User: What surface does this antibody Fv cover on its target, an antibiotic biosynthesis monooxygenase from Bacillaceae?

Target sequence: MKPITINAIMTAKPGMEDNLFQEMQKMVAPSRAEKGCEEYTLHQSVEQEGVFVFYETWQDEEALKEHVATKHYQNYRRKIESLVEKREVYRLTKV

Starting Fv: VH: QVQLVQSGAEVKKPGASVKVSCKAFGYNFDIYFYHWVRQAPGQGLEWVGWILPIINLTNYAQKFQGRVTMTRDTSISTAYMELSRLRSDDTAVYYCARGPISYGNFLPLAYWGQGTMVTVSS VL: DIQMTQSPSSVSASVGDRVTIACRASQSIGNDLNWYQQRPGKAPQLLIYAASNLVSGVPSRFSGSGSGTDFTLTINSLQPEDFATYYCQQADGLSATFGGGTKLEIK

Here is the predicted structure of the unmutated complex.
């Protein structure tokens, strides 16, 4: 069983920075409440306004599959579609 | 304009494998869920599974566990479905479809490929 | 597993008729129900998502209703292009189940 680390880096469209931040904030509590969630933390760039990062750790691949199937994830995906300019997502393992 | 273009028809013998491709055009490929749905002649639609290319995450219908593998090549915006140990009842049109979009639920399949006929005959 | 039961399996109707198609889930699925149209030889096309939301560009003669276990697709004033097979689909975010389909034929 190998934990999965996700770094999800979101760059807001100009003018959408606060809206994106609010939607990302709404994800934190419900995601942390998921059975297989080991870490779910929202960061913001100190250098570039409108760049936000989820740092996530999931117990295993089943936990990650359950996460992307949740209503809060589905709603989040829908709501940010018009807010995000760039999305970079990395699936990582600790070295 | 969103478009999904699939590979051509295939004829296979029982016990062989088939790999169907689905090339995406007109948008950022790797951030969407790509689903595979099949339809046997004269029958209804049957969901096979999905892949999320950006993190190479897959989920398969229980019926296909152990026989199906979904992969992708992000450099050419292409998703793949491989089905092994083919049998005659795998004869079907195989569709790829994209979700989600701005419509809400994770699995509304708004864009479909043209389908790939796979015929399994001895 | 959730079972999806569509009825009727086929229906004959005339241009201008009103047709209803039913879909029943074996357990409550809230509004996680989509409807598709499939013309002969073509891929399915999404008509309605989340039970009642009409996809942009789909004619207003199509409507969906229901929640929980019982869902209905209604076509008011049938047009020649509406003669096709219709599928409901349960979607729980992880997997999907299609109904058996309803073939709508010209009388």
């Amino acid at each position: 069983m190998k934990p999965i680390t996700i770094n999800a880096i979101m760059t807001a469209k100009p003018g959408m920075e606060d809206n994106l931040f609010q939607e990302m904030q709404k994800m934190v509590a419900p995601s942390r409440a998921e059975k297989g969630c080991e870490e779910y933390t929202l960061h913001q760039s100190v250098e570039q306004e409108g760049v936000f990062v989820f740092y996530e750790t999931w117990q295993d691949e089943e936990a990650l599959k359950e996460h992307v199937a949740t209503k809060h994830y589905q709603n989040y995906r829908r709501k940010i579609e018009s807010l995000v300019e760039k999305r970079e997502v990395y699936r990582l393992t600790k070295v | 304009q969103v478009q999904l273009v699939q590979s051509g028809a295939e004829v296979k013998k029982p016990g062989a494998s088939v790999k169907v491709s689905c090339k995406a055009f007109g948008y950022n490929f790797d951030i969407y869920f790509y689903h595979w749905v099949r339809q046997a002649p004269g029958q209804g639609l049957e969901w096979v599974g999905w892949i999320l290319p950006i993190i190479n995450l897959t989920n398969y219908a229980q019926k296909f566990q152990g026989r199906v593998t979904m992969t992708r090549d992000t450099s050419i915006s292409t998703a793949y479905m491989e089905l092994s140990r083919l049998r005659s009842d795998d004869t079907a049109v195989y569709y790829c479809a994209r979700g989600p979009i701005s419509y809400g639920n994770f699995l509304p399949l708004a864009y479909w490929g043209q389908g790939t006929m796979v015929t399994v005959s001895s | 597993d959730i079972q999806m039961t569509q009825s009727p399996s086929s229906v004959s109707a005339s241009v201008g008729d009103r047709v209803t198609i039913a879909c029943r889930a074996s357990q409550s699925i809230g509004n996680d129900l989509n409807w598709y149209q499939q013309r002969p030889g073509k891929a399915p096309q999404l008509l309605i998502y989340a039970a009642s939301n009409l996809v942009s560009g789909v004619p207003s003669r199509f409507s969906g209703s229901g929640s929980g276990t019982d869902f209905t697709l209604t076509i008011n004033s049938l047009q020649p292009e509406d003669f096709a097979t219709y599928y409901c689909q349960q979607a729980d975010g992880l997997s999907a189940t299609f109904g058996g389909g309803t073939k709508l034929e010209i009388k």

Reply: It covers a mostly helical face and the neighboring strands, where charged side chains mix with hydrophobic ones. All structures and binding outcomes here are computed predictions, not laboratory measurements. H: and L: mark the binder's heavy and light chains, and unprefixed residues belong to the target. Numbering is sequential along each chain. Each variant is made from the template, the best design so far.

User: What does H:G99N do?

Reply: H:G99, in CDR-H3, has no lasting contact with the target. The mutation is predicted to strengthen binding and enters the template. The asparagine only grazes Q74 and R77, so it may act by reshaping the loops. Elsewhere, hydrogen bonds form from H:N28 to R87 and H:Y32 to E81, while backbone bonds to R77 and E81 disappear.

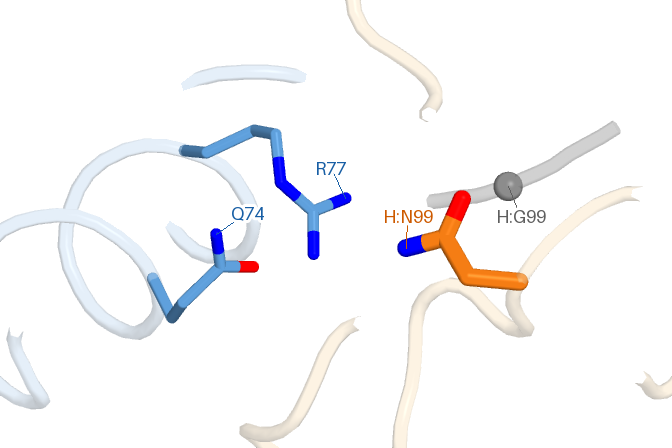
H:G99N near Q74 and R77, with the old side chain gray, the new one orange and target residues blue. In every panel, a dashed line is a polar contact in that particular model; only those that persist from model to model count as bonds in the text.

User: And H:L52Y?

Reply: H:L52, in CDR-H2, rests against V68. Tyrosine is expected to enhance affinity and is carried forward. It keeps that contact and adds packing and a hydrogen bond with Y73. The flat ring probably fills this space better than leucine.

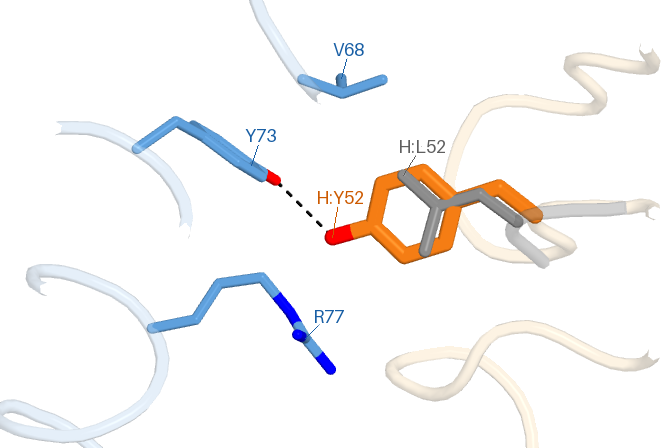
H:L52Y beside V68, Y73 and R77.

User: How does H:I101V + L:D32R fare?

Reply: H:I101 in CDR-H3 lies against R77 and E81, and L:D32 in CDR-L1 forms a salt bridge with K71. The pair is predicted to weaken binding greatly and is dropped. Valine only brushes R78 and E81, and arginine finds no stable partner. Both lost packing and the charge reversal near K71 may contribute.

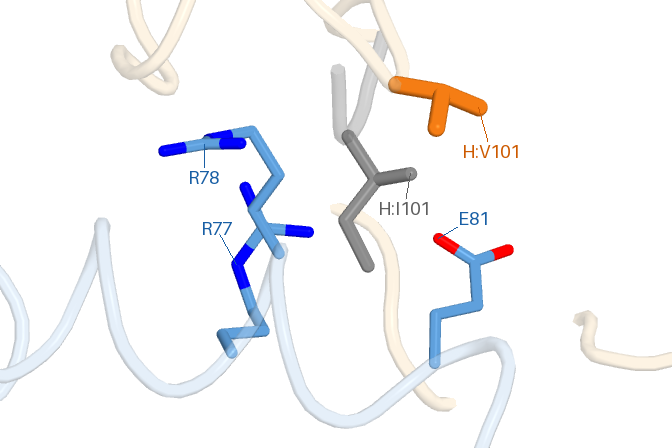
H:I101V with R77, R78 and E81.

User: What about H:I54M + H:F106W?

Reply: H:I54 in CDR-H2 contacts V89, while H:F106 in CDR-H3 sits on A69 and Q74. This variant is inferior by the score, so the template stands. Both new residues keep the same partners, leaving the decline unexplained.

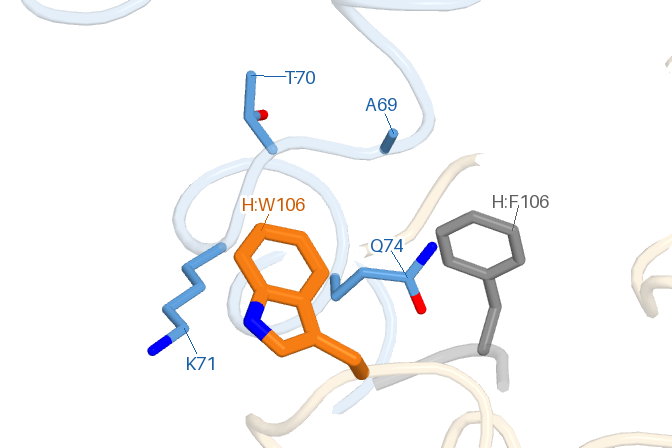
H:F106W near A69, T70, K71 and Q74, with the old binder overlaid on the new pose.

User: What happens with H:Y52W?

Reply: H:Y52 lies against V68 and Y73 and hydrogen bonds to the latter. Tryptophan is predicted to diminish binding and is not kept. It holds only V68, and despite added packing elsewhere, H:I55 and H:N56 lose their backbone bonds to R91. The larger ring may displace the loop.

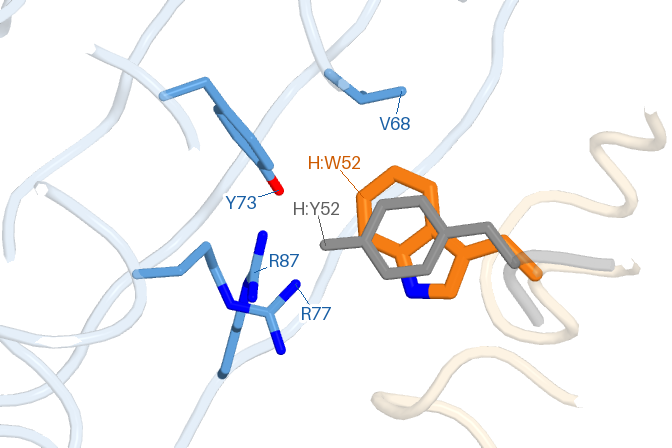
H:Y52W among V68, Y73, R77 and R87.

User: And H:N59D + L:L94E?

Reply: H:N59 in CDR-H2 and L:L94 in CDR-L3 both touch K65, the asparagine also through a hydrogen bond. The variant is less likely to bind, by the model, and is set aside. Aspartate gains a salt bridge to K65, but glutamate, still against K65, lands near E62. Repulsion between those acids may outweigh the gain.

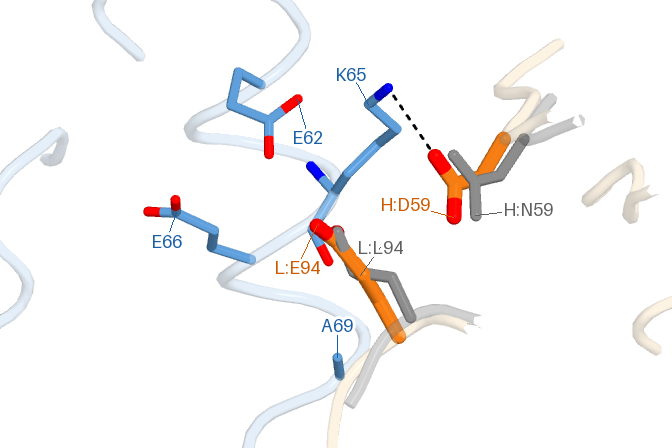
L:L94E + H:N59D with E62, K65, E66 and A69.

User: What comes of H:F33E + H:Y52T?

Reply: H:F33 in CDR-H1 presses on V68 and R77, and H:Y52 on V68 and Y73. The pair is expected to reduce affinity sharply and is discarded. Glutamate still touches V68, hydrogen bonds to Q74 and pairs with R77, while threonine hardly reaches the target. New polar contacts apparently cannot replace two aromatic rings.

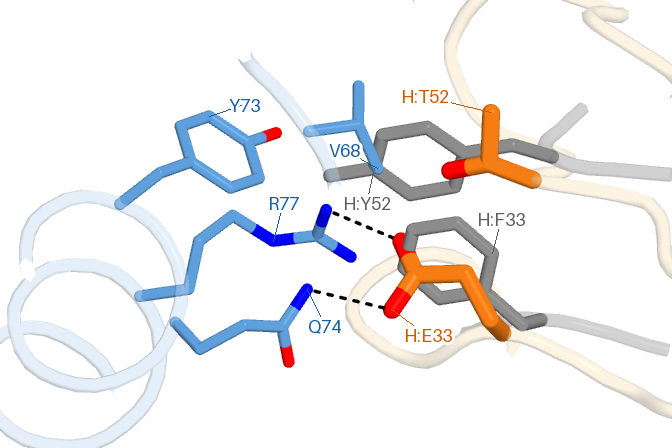
H:F33E + H:Y52T near V68, Y73, Q74 and R77.

User: And H:F33W + H:Y52I, at the same positions?

Reply: The template's two rings share V68 and reach R77 and Y73 respectively. This variant is far inferior by the score, and the template stays. Both replacements touch V68 but lose those other partners, suggesting that shape matters as well as hydrophobicity.

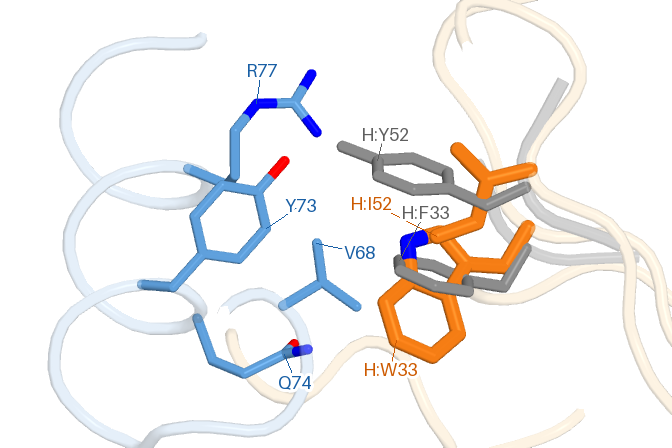
H:Y52I + H:F33W beside V68, Y73, Q74 and R77.

User: What does H:I31T change?

Reply: H:I31, in CDR-H1, leans on R87 and makes a backbone hydrogen bond with R77. Predicted binding is about the same, so isoleucine remains. Threonine keeps the backbone bond and gives up the R87 packing, perhaps offset by a new hydrogen bond from H:Y52 to R87.

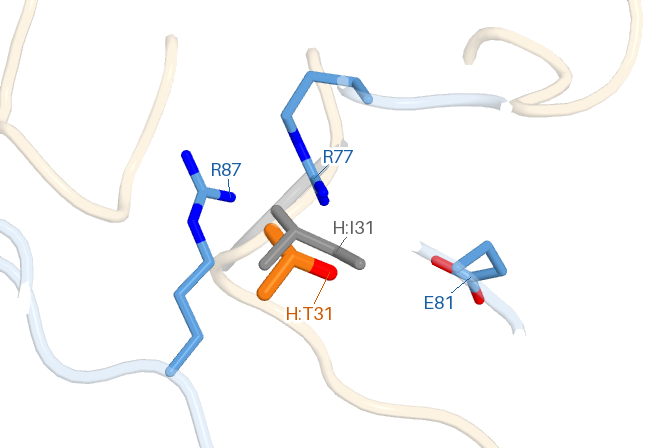
H:I31T with R77, E81 and R87.

User: How about H:I55D?

Reply: H:I55, in CDR-H2, nestles against L64 and has a backbone bond with R91. Aspartate is predicted to diminish binding severely and is rejected. It keeps the R91 bond and gains a hydrogen bond to Y73 and a salt bridge to R87, but the pose shifts, and H:I31 and H:Y52 lose contacts. Stripping water from a charge at this hydrophobic spot is probably costly.

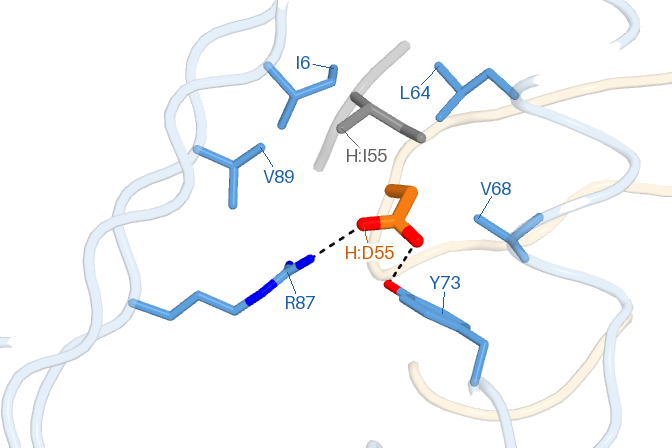
H:I55D among I6, L64, V68, Y73, R87 and V89.

User: And H:Y52L + H:F106P?

Reply: H:Y52 engages V68 and Y73, and H:F106 covers A69 and Q74. By the model, this variant is far less likely to bind, and it is dropped. Leucine only skims the target, and proline retains just Q74. Leucine is already the poorer choice on its own, and proline may add to the cost by altering CDR-H3.

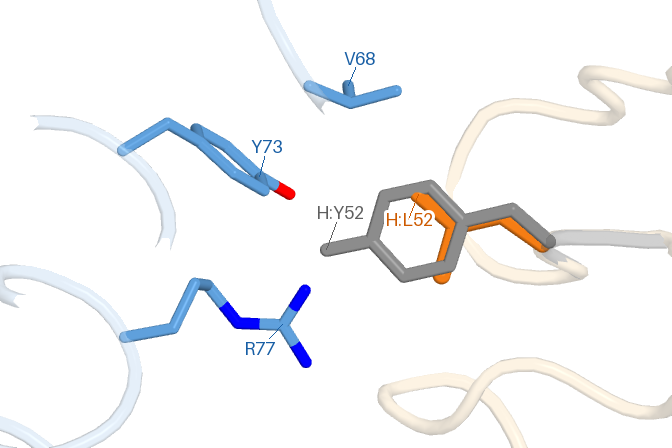
H:Y52L near V68, Y73 and R77.

User: What does H:I55L do?

Reply: H:I55 meets L64 and has its backbone bond with R91. Expected affinity is essentially unchanged, and the template keeps isoleucine. Leucine preserves both contacts and also reaches I6, so either aliphatic shape seems to fit.

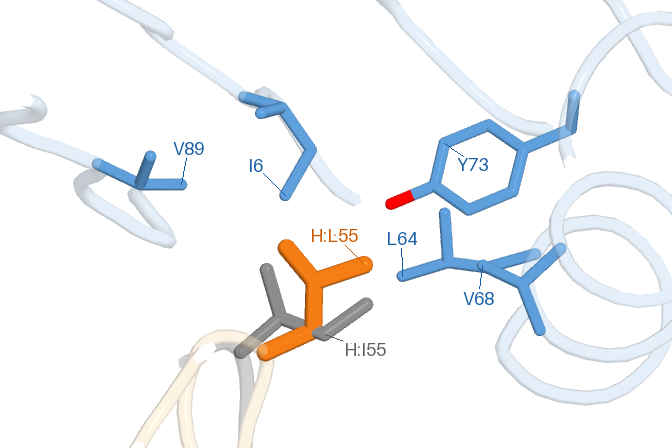
H:I55L with I6, L64, V68, Y73 and V89.

User: What about H:F33I?

Reply: H:F33 spans V68 and R77. Isoleucine is predicted to weaken binding greatly and is not adopted. It makes only glancing contact with V68, Q74 and R77, and H:F106 loses its packing against A69 and Q74. The phenyl ring may both fill this space and support CDR-H3.

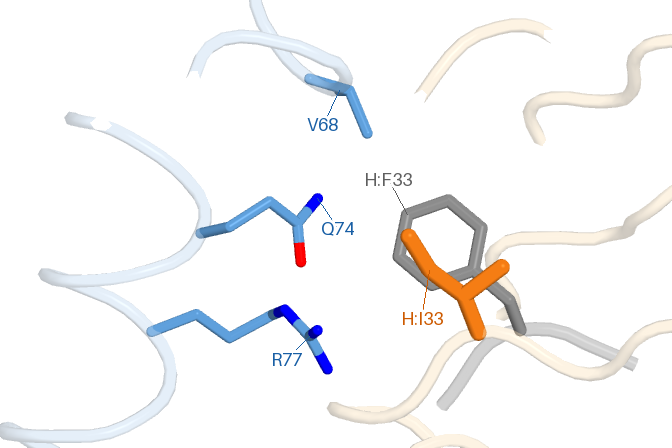
H:F33I beside V68, Q74 and R77.

User: How does H:I31D + H:S102A fare?

Reply: H:I31 contacts R87 and has a backbone bond with R77, while H:S102 in CDR-H3 just brushes R78. The pair is predicted to boost binding, and both mutations join the template. Aspartate forms salt bridges with R77 and R87, alanine stays marginal, and H:Y52 gains a hydrogen bond to R87. Charge pairing is a plausible reason, though neither mutation is tested alone.

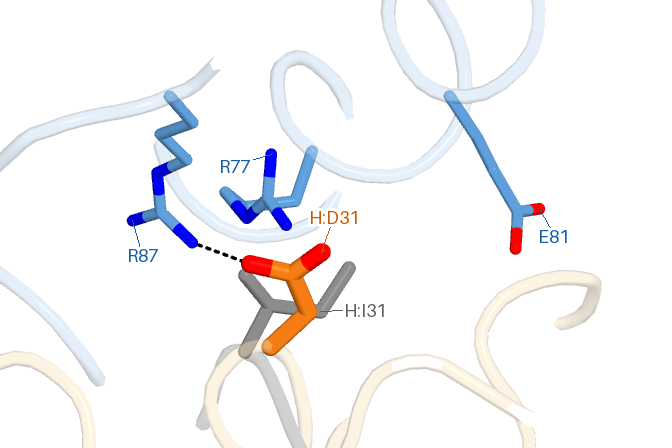
H:I31D near R77, E81 and R87.

User: And H:Y52F + H:P108V?

Reply: H:Y52 now hydrogen bonds to Y73 and R87 besides resting on V68 and Y73. H:P108 in CDR-H3 has no persistent contact. The variant is about level by the score and is not carried forward. Phenylalanine keeps V68 without the hydrogen bonds, and valine stays unengaged. The ring may matter more than its hydroxyl, unless valine masks a loss.

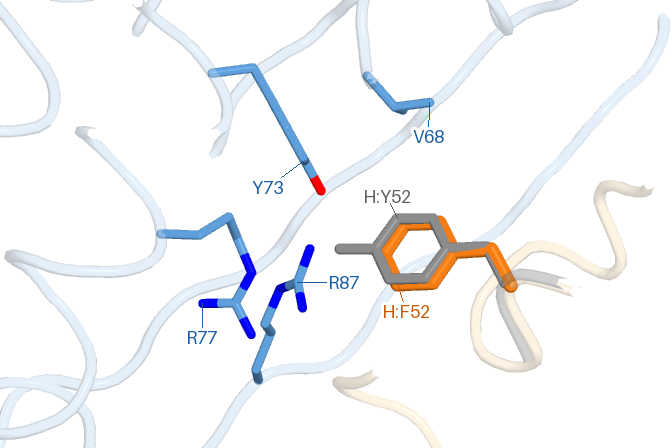
H:Y52F with V68, Y73, R77 and R87.

User: What happens with H:W50V?

Reply: H:W50, in CDR-H2, touches K65 and V68 only lightly. Valine is expected to reduce affinity steeply, so tryptophan stays. Valine makes no consistent contact, and H:I101 loses its packing against R77. Direct contacts hardly explain so large a drop; the big ring may brace the surrounding loops.

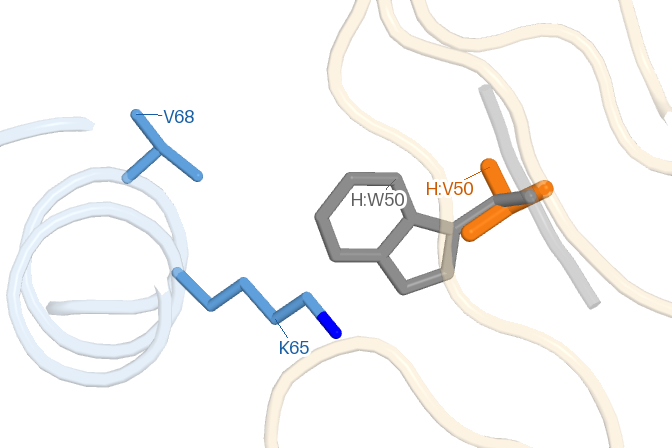
H:W50V beside K65 and V68.

User: And H:N105S?

Reply: H:N105, in CDR-H3, grazes K71 and Q74. Predicted binding holds about steady, and the template is unchanged. Serine merely brushes Q74, consistent with a peripheral position.

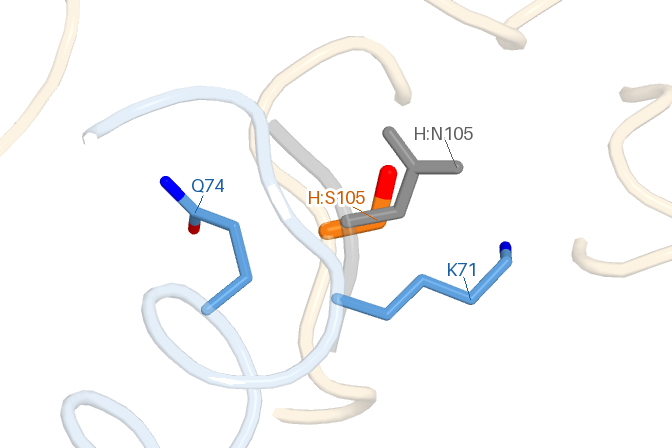
H:N105S near K71 and Q74.

User: Which design is best overall?

Reply: It carries H:I31D + H:L52Y + H:G99N + H:S102A. It is far superior to the start by the score, and its interface is predicted with confidence.

Final Fv: VH: QVQLVQSGAEVKKPGASVKVSCKAFGYNFDDYFYHWVRQAPGQGLEWVGWIYPIINLTNYAQKFQGRVTMTRDTSISTAYMELSRLRSDDTAVYYCARNPIAYGNFLPLAYWGQGTMVTVSS VL: DIQMTQSPSSVSASVGDRVTIACRASQSIGNDLNWYQQRPGKAPQLLIYAASNLVSGVPSRFSGSGSGTDFTLTINSLQPEDFATYYCQQADGLSATFGGGTKLEIK

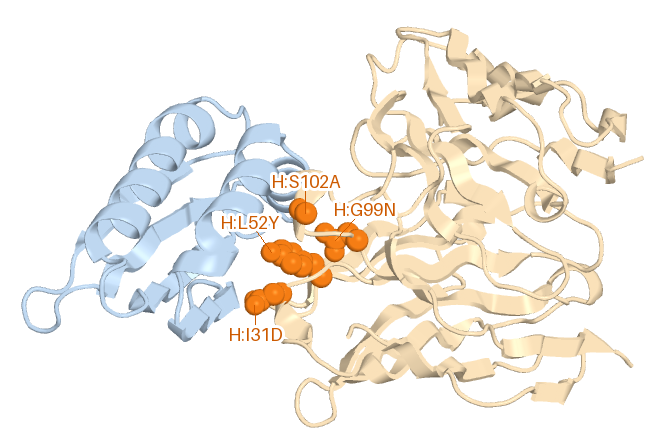
The final complex, with the target pale blue, the binder pale orange and side chains that differ from the start as orange spheres.

User: What does this target want from a binder?

Reply: The predictions favor a hydrophobic center with matched charges around it. Single aromatic rings suit the center, with H:F33 on V68 and H:Y52, or possibly phenylalanine, alongside. Aliphatic H:I54, H:I55 and H:L57 cover the patch from V89 to L64, where leucine also serves at H:55, and backbone bonds tie that loop to R91. H:W50 is favored despite its light contact, and H:I101 and H:F106 appear worth keeping, though they change only in pairs.

Around the center, the predictions favor acids facing basic residues, H:D31 at R77 and R87 and L:D32 at K71, along with asparagine over glycine at H:99. They disfavor tryptophan or nonaromatic residues in place of the central rings, an acid at H:55, and probably like charges near K71 or E62. An extra salt bridge does not improve predicted binding here when central packing is given up for it.